Engineer: What is the target?

Analyst: An NADPH-dependent ferric siderophore reductase from Actinomycetes, possibly just one domain of it. Its sequence: MSIVPAATSATKKSRPQVNLAVLRREQLSPHMVRIVAGGDGFADFVDNGFVDRYVKIVFPQPGVAYPSPLDLWSIRESMPREQWPFTRTYTLRWVDPAARELAIDFVVHGDEGLAGPWAAKARPGDTLTFTGPGGAYNPAPDADWYLFAGDEAALPAVAACIESLPAEAAGLAFLEVDSEADIQQIAAPAGVKLHWLFRRRVPAGESGLLVQAVAGAGWPAGRVDVFAHGERGYMKALRDVFFVQRGLERKQVSLSGYWAKGRVEDDFQAEKKLPVGQI

Engineer: Our starting minibinder has 67 residues: MERKFRRFELIAKNKNGKYKLSAIVPEIDEEEAKELLKSLRKLAKKMVKSGFINADDVKISIIEKEN

Predicted starting complex, target first:
């Protein structure tokens, strides 16, 4: 008698799929749209307890017929890869278990990309499907101060982290956006100083302001906890600032590339295992 | 790739407290700086109206800082 036939049934490895309905759209700034979503599908959402939480949003390809409701597992087992829905990684800006709602903030630059244009046109009742959440970062409770650095893609994550801090927290935050019109209200502790960096006419990922501001800042004394997320080239440059110039330990720093200038998402993801994509 | 930039600090304060916001921008000429300062003052007034900054007797100043 074989005891091995259960190997296929025992290897359950994907994060659960969650199917929500868009409840409302909120314009936060010229380049940031918040989608609030909820409904009966919220019962399938299992929070992971991290402050920086992300999901992989599923976007059906135009003209391809999929199961209704969308079933990513079934699609990937039965359909050719060319027909698989697109996925895009986004931050959960907040989760409200009592209201059974959550929010995702989307960077919008005209018709560029997939998720931004979708969010700009989303209406109540539209389907929002994702897998997750993922996450691994909480602000270290034993830090003397915090350093946050992010571009527009990372702004929702940085804001969520800042807002999770205790009232007496101290720190520096560097946020690169297009212009002063993109400043958002962030409920920050009084001791966390926000520095808004405006790239203006310089395209995202090309200004260098985020790296210059962090590298040139006067750092407070004591142990720092760092959250620096954004464009891959920026993060590579900040890697040298944190580990070489400042001599930080790896456990003090959350450093992650969200996108790369000049790369479409599939190429960016494929490159993560190559030297060019490693941070 | 090192860029020159200008740094401005908006301060809104009264006898009960203060709020500070820092804005850092690539080097801009004086006409662009005037427009930026006007925009920052508008932002501060909106924040006061929303209750984010205590409105009573608030003085708003903007100072250019050295890098």
């Amino acid at each position: 008698m074989s005891i091995v036939p259960a190997a296929t049934s025992a290897t359950k490895k994907s994060r659960p799929q969650v199917n929500l309905a868009v409840l409302r759209r909120e314009q936060l700034s010229p380049h940031m749209v918040r989608i609030v979503a909820g409904g009966d599908g919220f019962a399938d959402f299992v929070d992971n307890g991290f402050v920086d939480r992300y999901v992989k949003i599923v976007f059906p390809q135009p003209g391809v017929a999929y199961p209704s409701p969308l079933d990513l597992w079934s699609i990937r087992e039965s359909m050719p890869r060319e027909q698989w829905p697109f996925t895009r990684t986004y931050t959960l800006r907040w989760v409200d278990p009592a209201a059974r709602e959550l929010a995702i903030d989307f960077v919008v630059h005209g018709d560029e990309g997939l998720a931004g244009p979708w969010a700009a046109k989303a209406r109540p009742g539209d389907t929002l499907t994702f897998t997750g959440p993922g996450g691994a970062y909480n602000p270290a409770p034993d830090a003397d101060w915090y350093l946050f650095a992010g571009d527009e893609a990372a702004l929702p994550a940085v804001a969520a982290c800042i807002e999770s801090l205790p009232a007496e927290a101290a720190g520096l935050a560097f946020l690169e956006v297009d212009s002063e019109a993109d400043i958002q209200q962030i409920a920050a502790p009084a001791g966390v100083k926000l520095h808004w960096l405006f790239r203006r006419r310089v395209p995202a990922g090309e200004s260098g302001l985020l790296v210059q501001a962090v590298a040139g800042a006067g750092w407070p004394a004591g142990r720092v906890d760092v959250f620096a997320h954004g464009e891959r080239g920026y993060m590579k440059a900040l890697r040298d600032v944190f580990f070489v110039q400042r001599g930080l330990e790896r456990k003090q720093v959350s450093l992650s590339g969200y996108w790369a200038k000049g790369r479409v998402e599939d190429d960016f993801q494929a490159e993560k295992k190559l030297p060019v994509g490693q941070i | 790739m090192e860029r020159k930039f200008r740094r401005f600090e908006l301060i809104a304060k009264n006898k009960n407290g203060k709020y500070k916001l820092s804005a850092i921008v690539p080097e801009i000429d004086e006409e662009e700086a005037k427009e930026l300062l006007k925009s920052l003052r508008k932002l501060a007034k909106k924040m006061v109206k929303s209750g984010f900054i205590n409105a009573d007797d608030v003085k708003i100043s903007i100072i250019e800082k050295e890098n």

Where does it sit?

Analyst: Along the target's strand from K193 to F198 and the neighbouring loops and helices. The binder's second strand pairs with that edge, with its first helix alongside. All structures and binding changes here are computed, not measured.

Engineer: Is the binder variant with F5M and K20R predicted to bind more weakly than the start, or more strongly?

Analyst: More strongly, most likely. On the binder's first strand, F5 touches target L209, while flexible M5 reaches Q212 too. Position 20, on the second strand, has no steady contact either way. Methionine may fit better, but the mutations are not separated. Both enter the template, our best design so far.

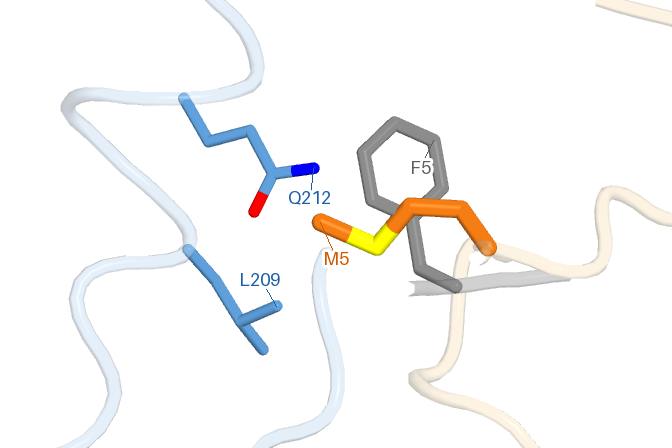
F5M beside target L209 and Q212, with the old side chain gray, the new one orange and target residues blue. Only one of the repeated predictions is pictured each time, with dashes for its possible hydrogen bonds; only those that persist from model to model count as bonds in the text.

Engineer: Do A23G and S39A make the association less stable?

Analyst: Yes, far less stable in the prediction. Binder A23, on the pairing strand, rests against target F198; glycine loses that contact and may loosen the strand. In the helix, A39 still touches target E180 but lacks serine's hydrogen bond to it. The template stays.

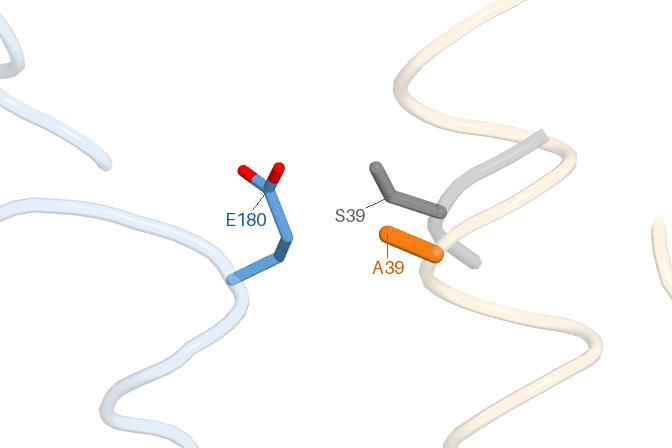
S39A beside target E180.

Engineer: Would you anticipate poorer predicted binding with L36I and S50L?

Analyst: Yes, much weaker binding is predicted. Both sit in the binder's helix. Position 36 trades target E180 and F198 for R200, and position 50 loses its faint touch on target Q185. Either could be responsible, and neither is kept.

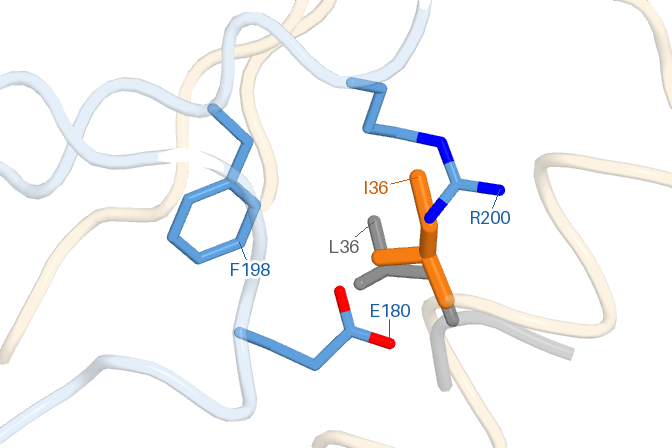
L36I with target E180, F198 and R200.

Engineer: Is the modelled binding weaker or stronger with A23W and V25L?

Analyst: Far weaker, most likely. In the template, both strand residues meet target F198, and V25 also meets R200. The variant cannot be placed reliably, so its contacts are unknown. Larger side chains may crowd the paired strands.

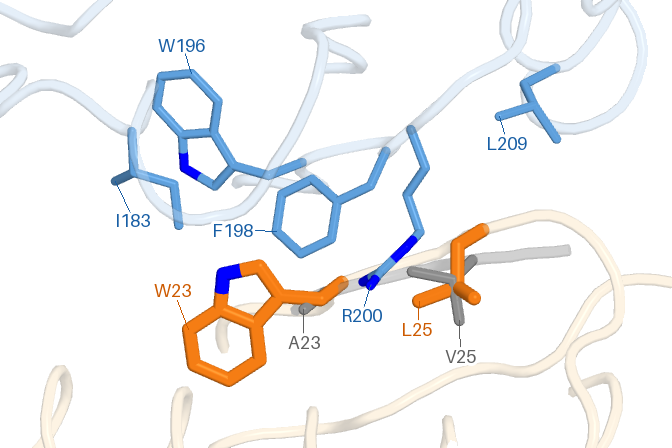
A23W and V25L with target I183, W196, F198, R200 and L209.

Engineer: Do R3H and A23N destabilize the complex?

Analyst: Yes, its predicted stability falls sharply, and no dependable arrangement emerges. Binder R3, in the opening loop, normally hydrogen-bonds to target Q212 through its backbone, which histidine could also do. Asparagine would put a larger, polar group against target F198, so I suspect it more.

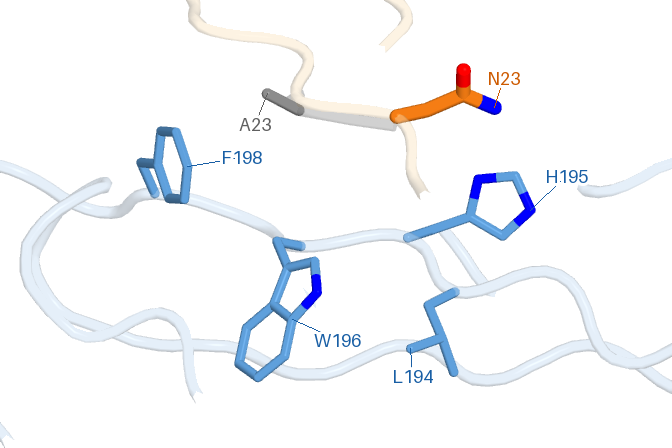
A23N laid onto the template's pose, with target L194, H195, W196 and F198.

Engineer: Is the variant with V25A and F52Y expected to bind less well?

Analyst: Yes, much less well is the expectation. Binder A25 keeps target F198 but no longer reaches R200. Loop residue Y52 gains a hydrogen bond to the backbone of target I186 while losing Q185. Binder R3 and M5 lose their contacts too, so the new bond apparently cannot offset the wider disturbance.

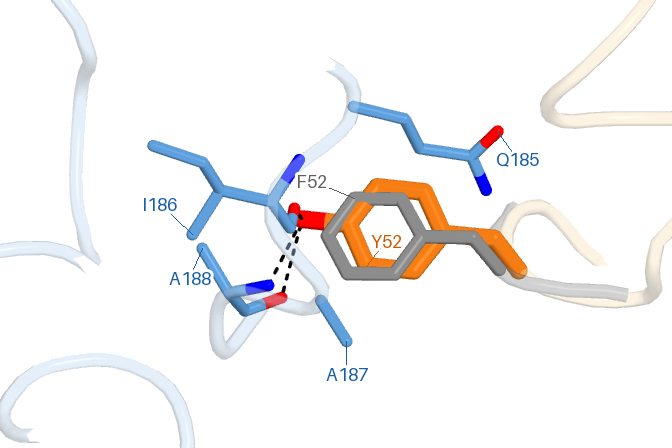
F52Y with target Q185, I186, A187 and A188, the old binder laid onto the new pose.

Engineer: Would A23L with S50Y weaken or strengthen the predicted binding?

Analyst: Weaken it greatly, most likely, and the binder's placement becomes uncertain. Tyrosine adds bulk where binder S50 only grazes target Q185. Leucine is nonpolar like A23, but may be too large beside target F198.

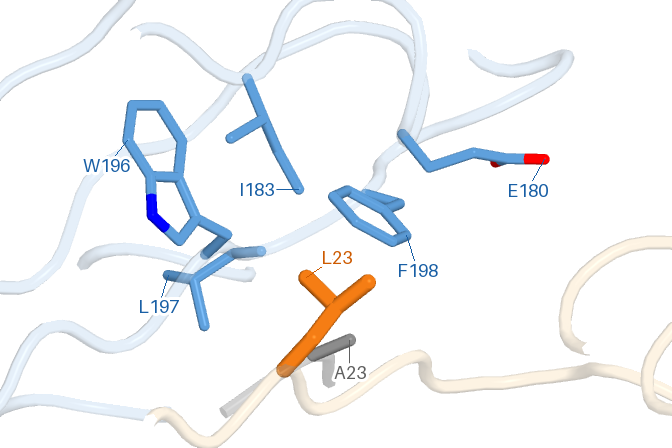
A23L laid onto the template's pose, with target E180, I183, W196, L197 and F198.

Engineer: Is the association less stable with R3Q and L36D?

Analyst: Yes, the modelled association is far less stable, with no trustworthy docking. Glutamine could retain binder R3's backbone bond to target Q212. Aspartate, however, replaces a leucine touching target E180 and F198, plausibly bringing charge repulsion and losing nonpolar contact.

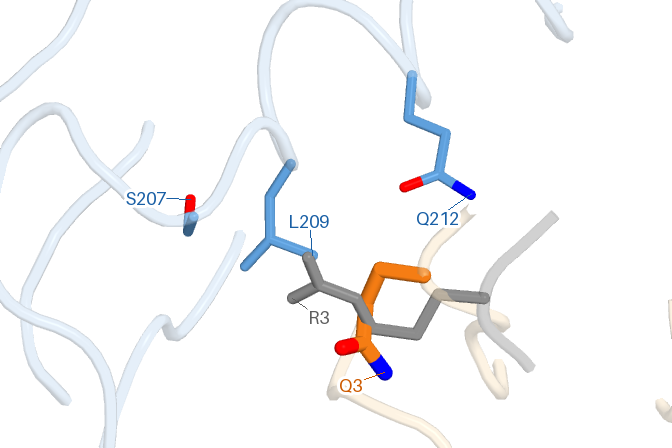
R3Q with target S207, L209 and Q212.

Engineer: Would you anticipate a loss of computed binding from M5I and I24F?

Analyst: Yes, a large predicted loss. Branched I5 gives up target L209 and only brushes Q212. On the pairing strand, F24 retains isoleucine's contacts with target H195 and L197 and its backbone bonds to W196 and F198. Binder S22, though, loses its hydrogen bond to H195. Intact strand pairing seems insufficient by itself.

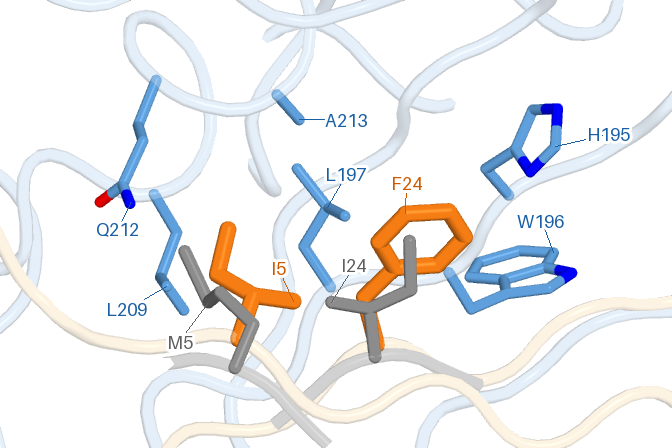
I24F and M5I with target H195, W196, L197, L209, Q212 and A213.

Engineer: Is the predicted binding weaker or stronger with L21Y and L36K?

Analyst: Much weaker, most likely, and the geometry of the complex is unresolved. Binder L21, on the pairing strand, normally lies against target W196, where tyrosine needs more room. Lysine at 36 might suit target E180, but it also brings charge near F198 and the positive R200.

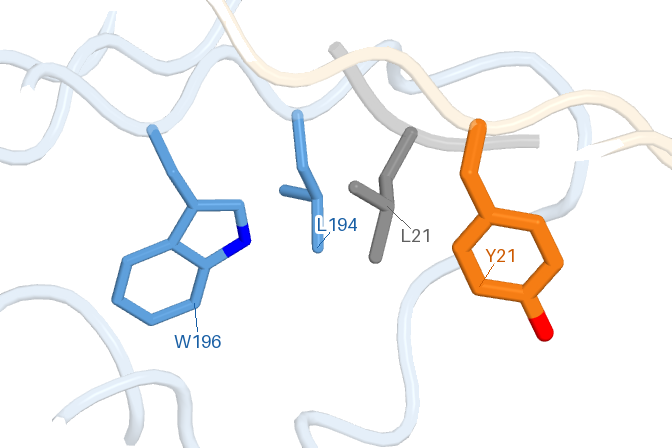
L21Y laid onto the template's pose, with target L194 and W196.

Engineer: Do E32M and F52M make the complex less stable?

Analyst: Yes, it is computed to be less stable. Binder E32, in the helix, forms a salt bridge with target R201 that neutral methionine cannot replace. M52 keeps target Q185 but loses the phenyl ring's contact with I186. Either loss could matter.

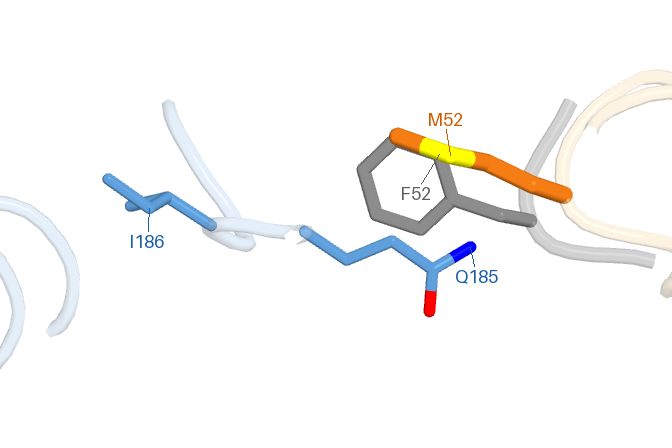
F52M with target Q185 and I186.

Engineer: Is poorer binding expected from A23P and L36E?

Analyst: Yes, far poorer binding is expected, without a credible placement. Proline tends to distort strands, and it replaces the binder alanine facing target F198. Glutamate at 36 would set another negative charge beside target E180.

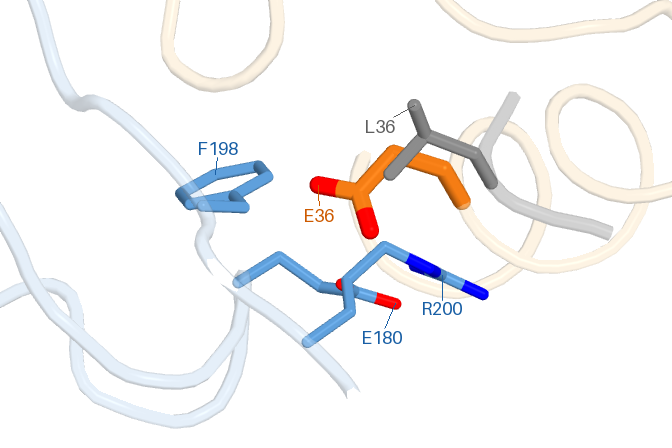
L36E laid onto the template's pose, with target E180, F198 and R200.

Engineer: Is the variant with L21N and S39A predicted to bind more weakly or more strongly?

Analyst: Far more weakly, most likely. Polar N21 touches target L194 instead of W196, and A39 again cannot hydrogen-bond to target E180. Both variants carrying S39A fare badly, which suggests the hydroxyl matters without isolating it.

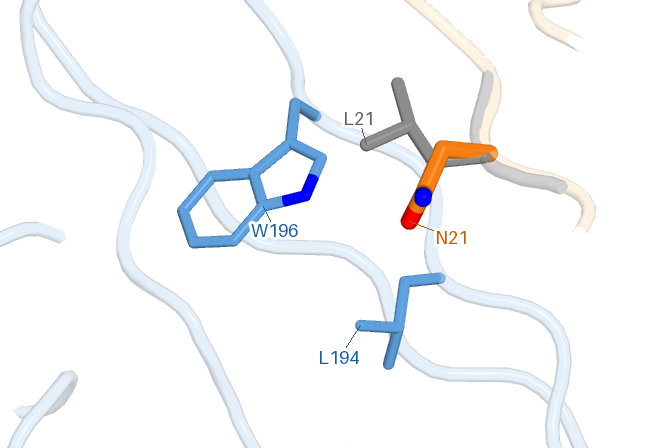
L21N with target L194 and W196.

Engineer: Do L21Y and I28V reduce the association's stability?

Analyst: Yes, predicted stability drops. Binder Y21 keeps target W196 and adds I183 and L194, while loop residue V28 loses a marginal contact with target R200. These contacts don't explain the decline. It is milder than with L21Y and L36K, pointing to lysine as part of that earlier problem.

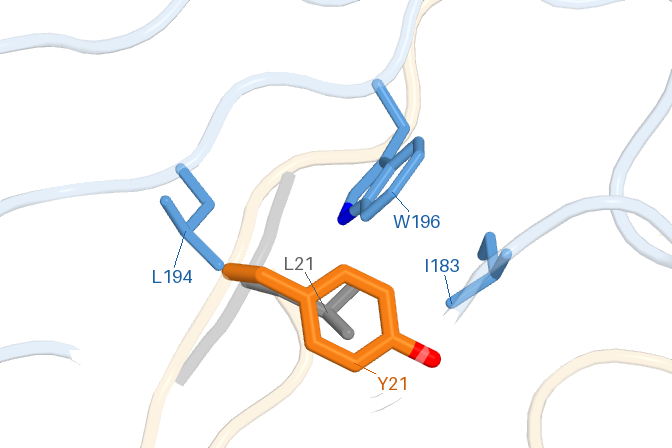
L21Y with target I183, L194 and W196.

Engineer: Is weaker binding expected with S22T and L36I?

Analyst: No, better binding is predicted, and both join the template. Binder T22 keeps the backbone bonds to target L194 and W196 and still touches H195, though serine's hydrogen bond to it disappears. I36 only skims target E180, F198 and R200, while binder E32 gains a salt bridge to R200. Threonine's preference for strands may help, but neither mutation is isolated. The earlier setback with L36I may therefore owe more to S50L.

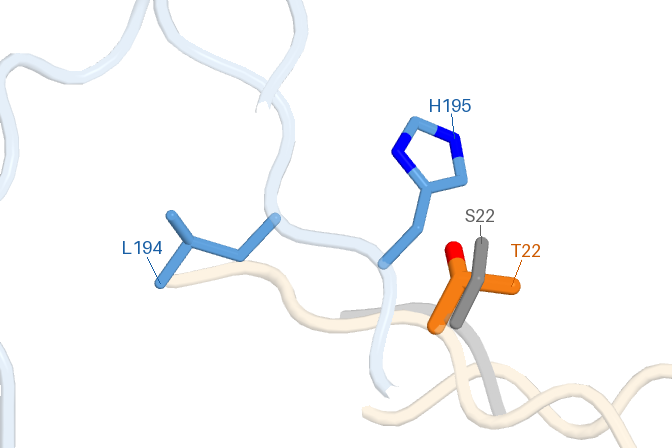
S22T with target L194 and H195.

Engineer: Which design is best overall?

Analyst: That one, carrying F5M, K20R, S22T and L36I. It is predicted to bind far better than the start, with a confidently modelled interface: MERKMRRFELIAKNKNGKYRLTAIVPEIDEEEAKEILKSLRKLAKKMVKSGFINADDVKISIIEKEN

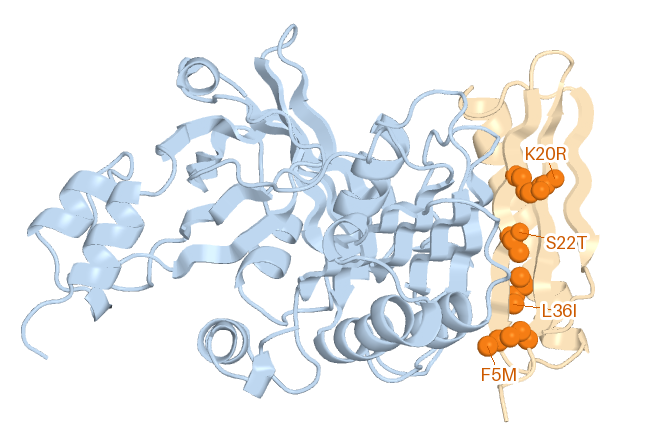
The final complex, target pale blue and binder pale orange, with side chains that differ from the start as orange spheres.

Engineer: What does this target want from a binder?

Analyst: The predictions favor a strand whose T22 and I24 pair with the backbone of target L194, W196 and F198. Around it, they favor modest nonpolar binder side chains: leucine at 21 against W196, alanine at 23 against F198, and valine at 25 against F198 and R200. Further out, they favor methionine at 5 by target L209, glutamate at 32 near R200, an aliphatic residue at 36, serine at 39 bonding to E180, and phenylalanine at 52 by Q185 and I186.

They disfavor replacing binder A23, putting charge at 36, or adding bulk at 24 or 50. Since every variant pairs two mutations, these single-position preferences remain inferences.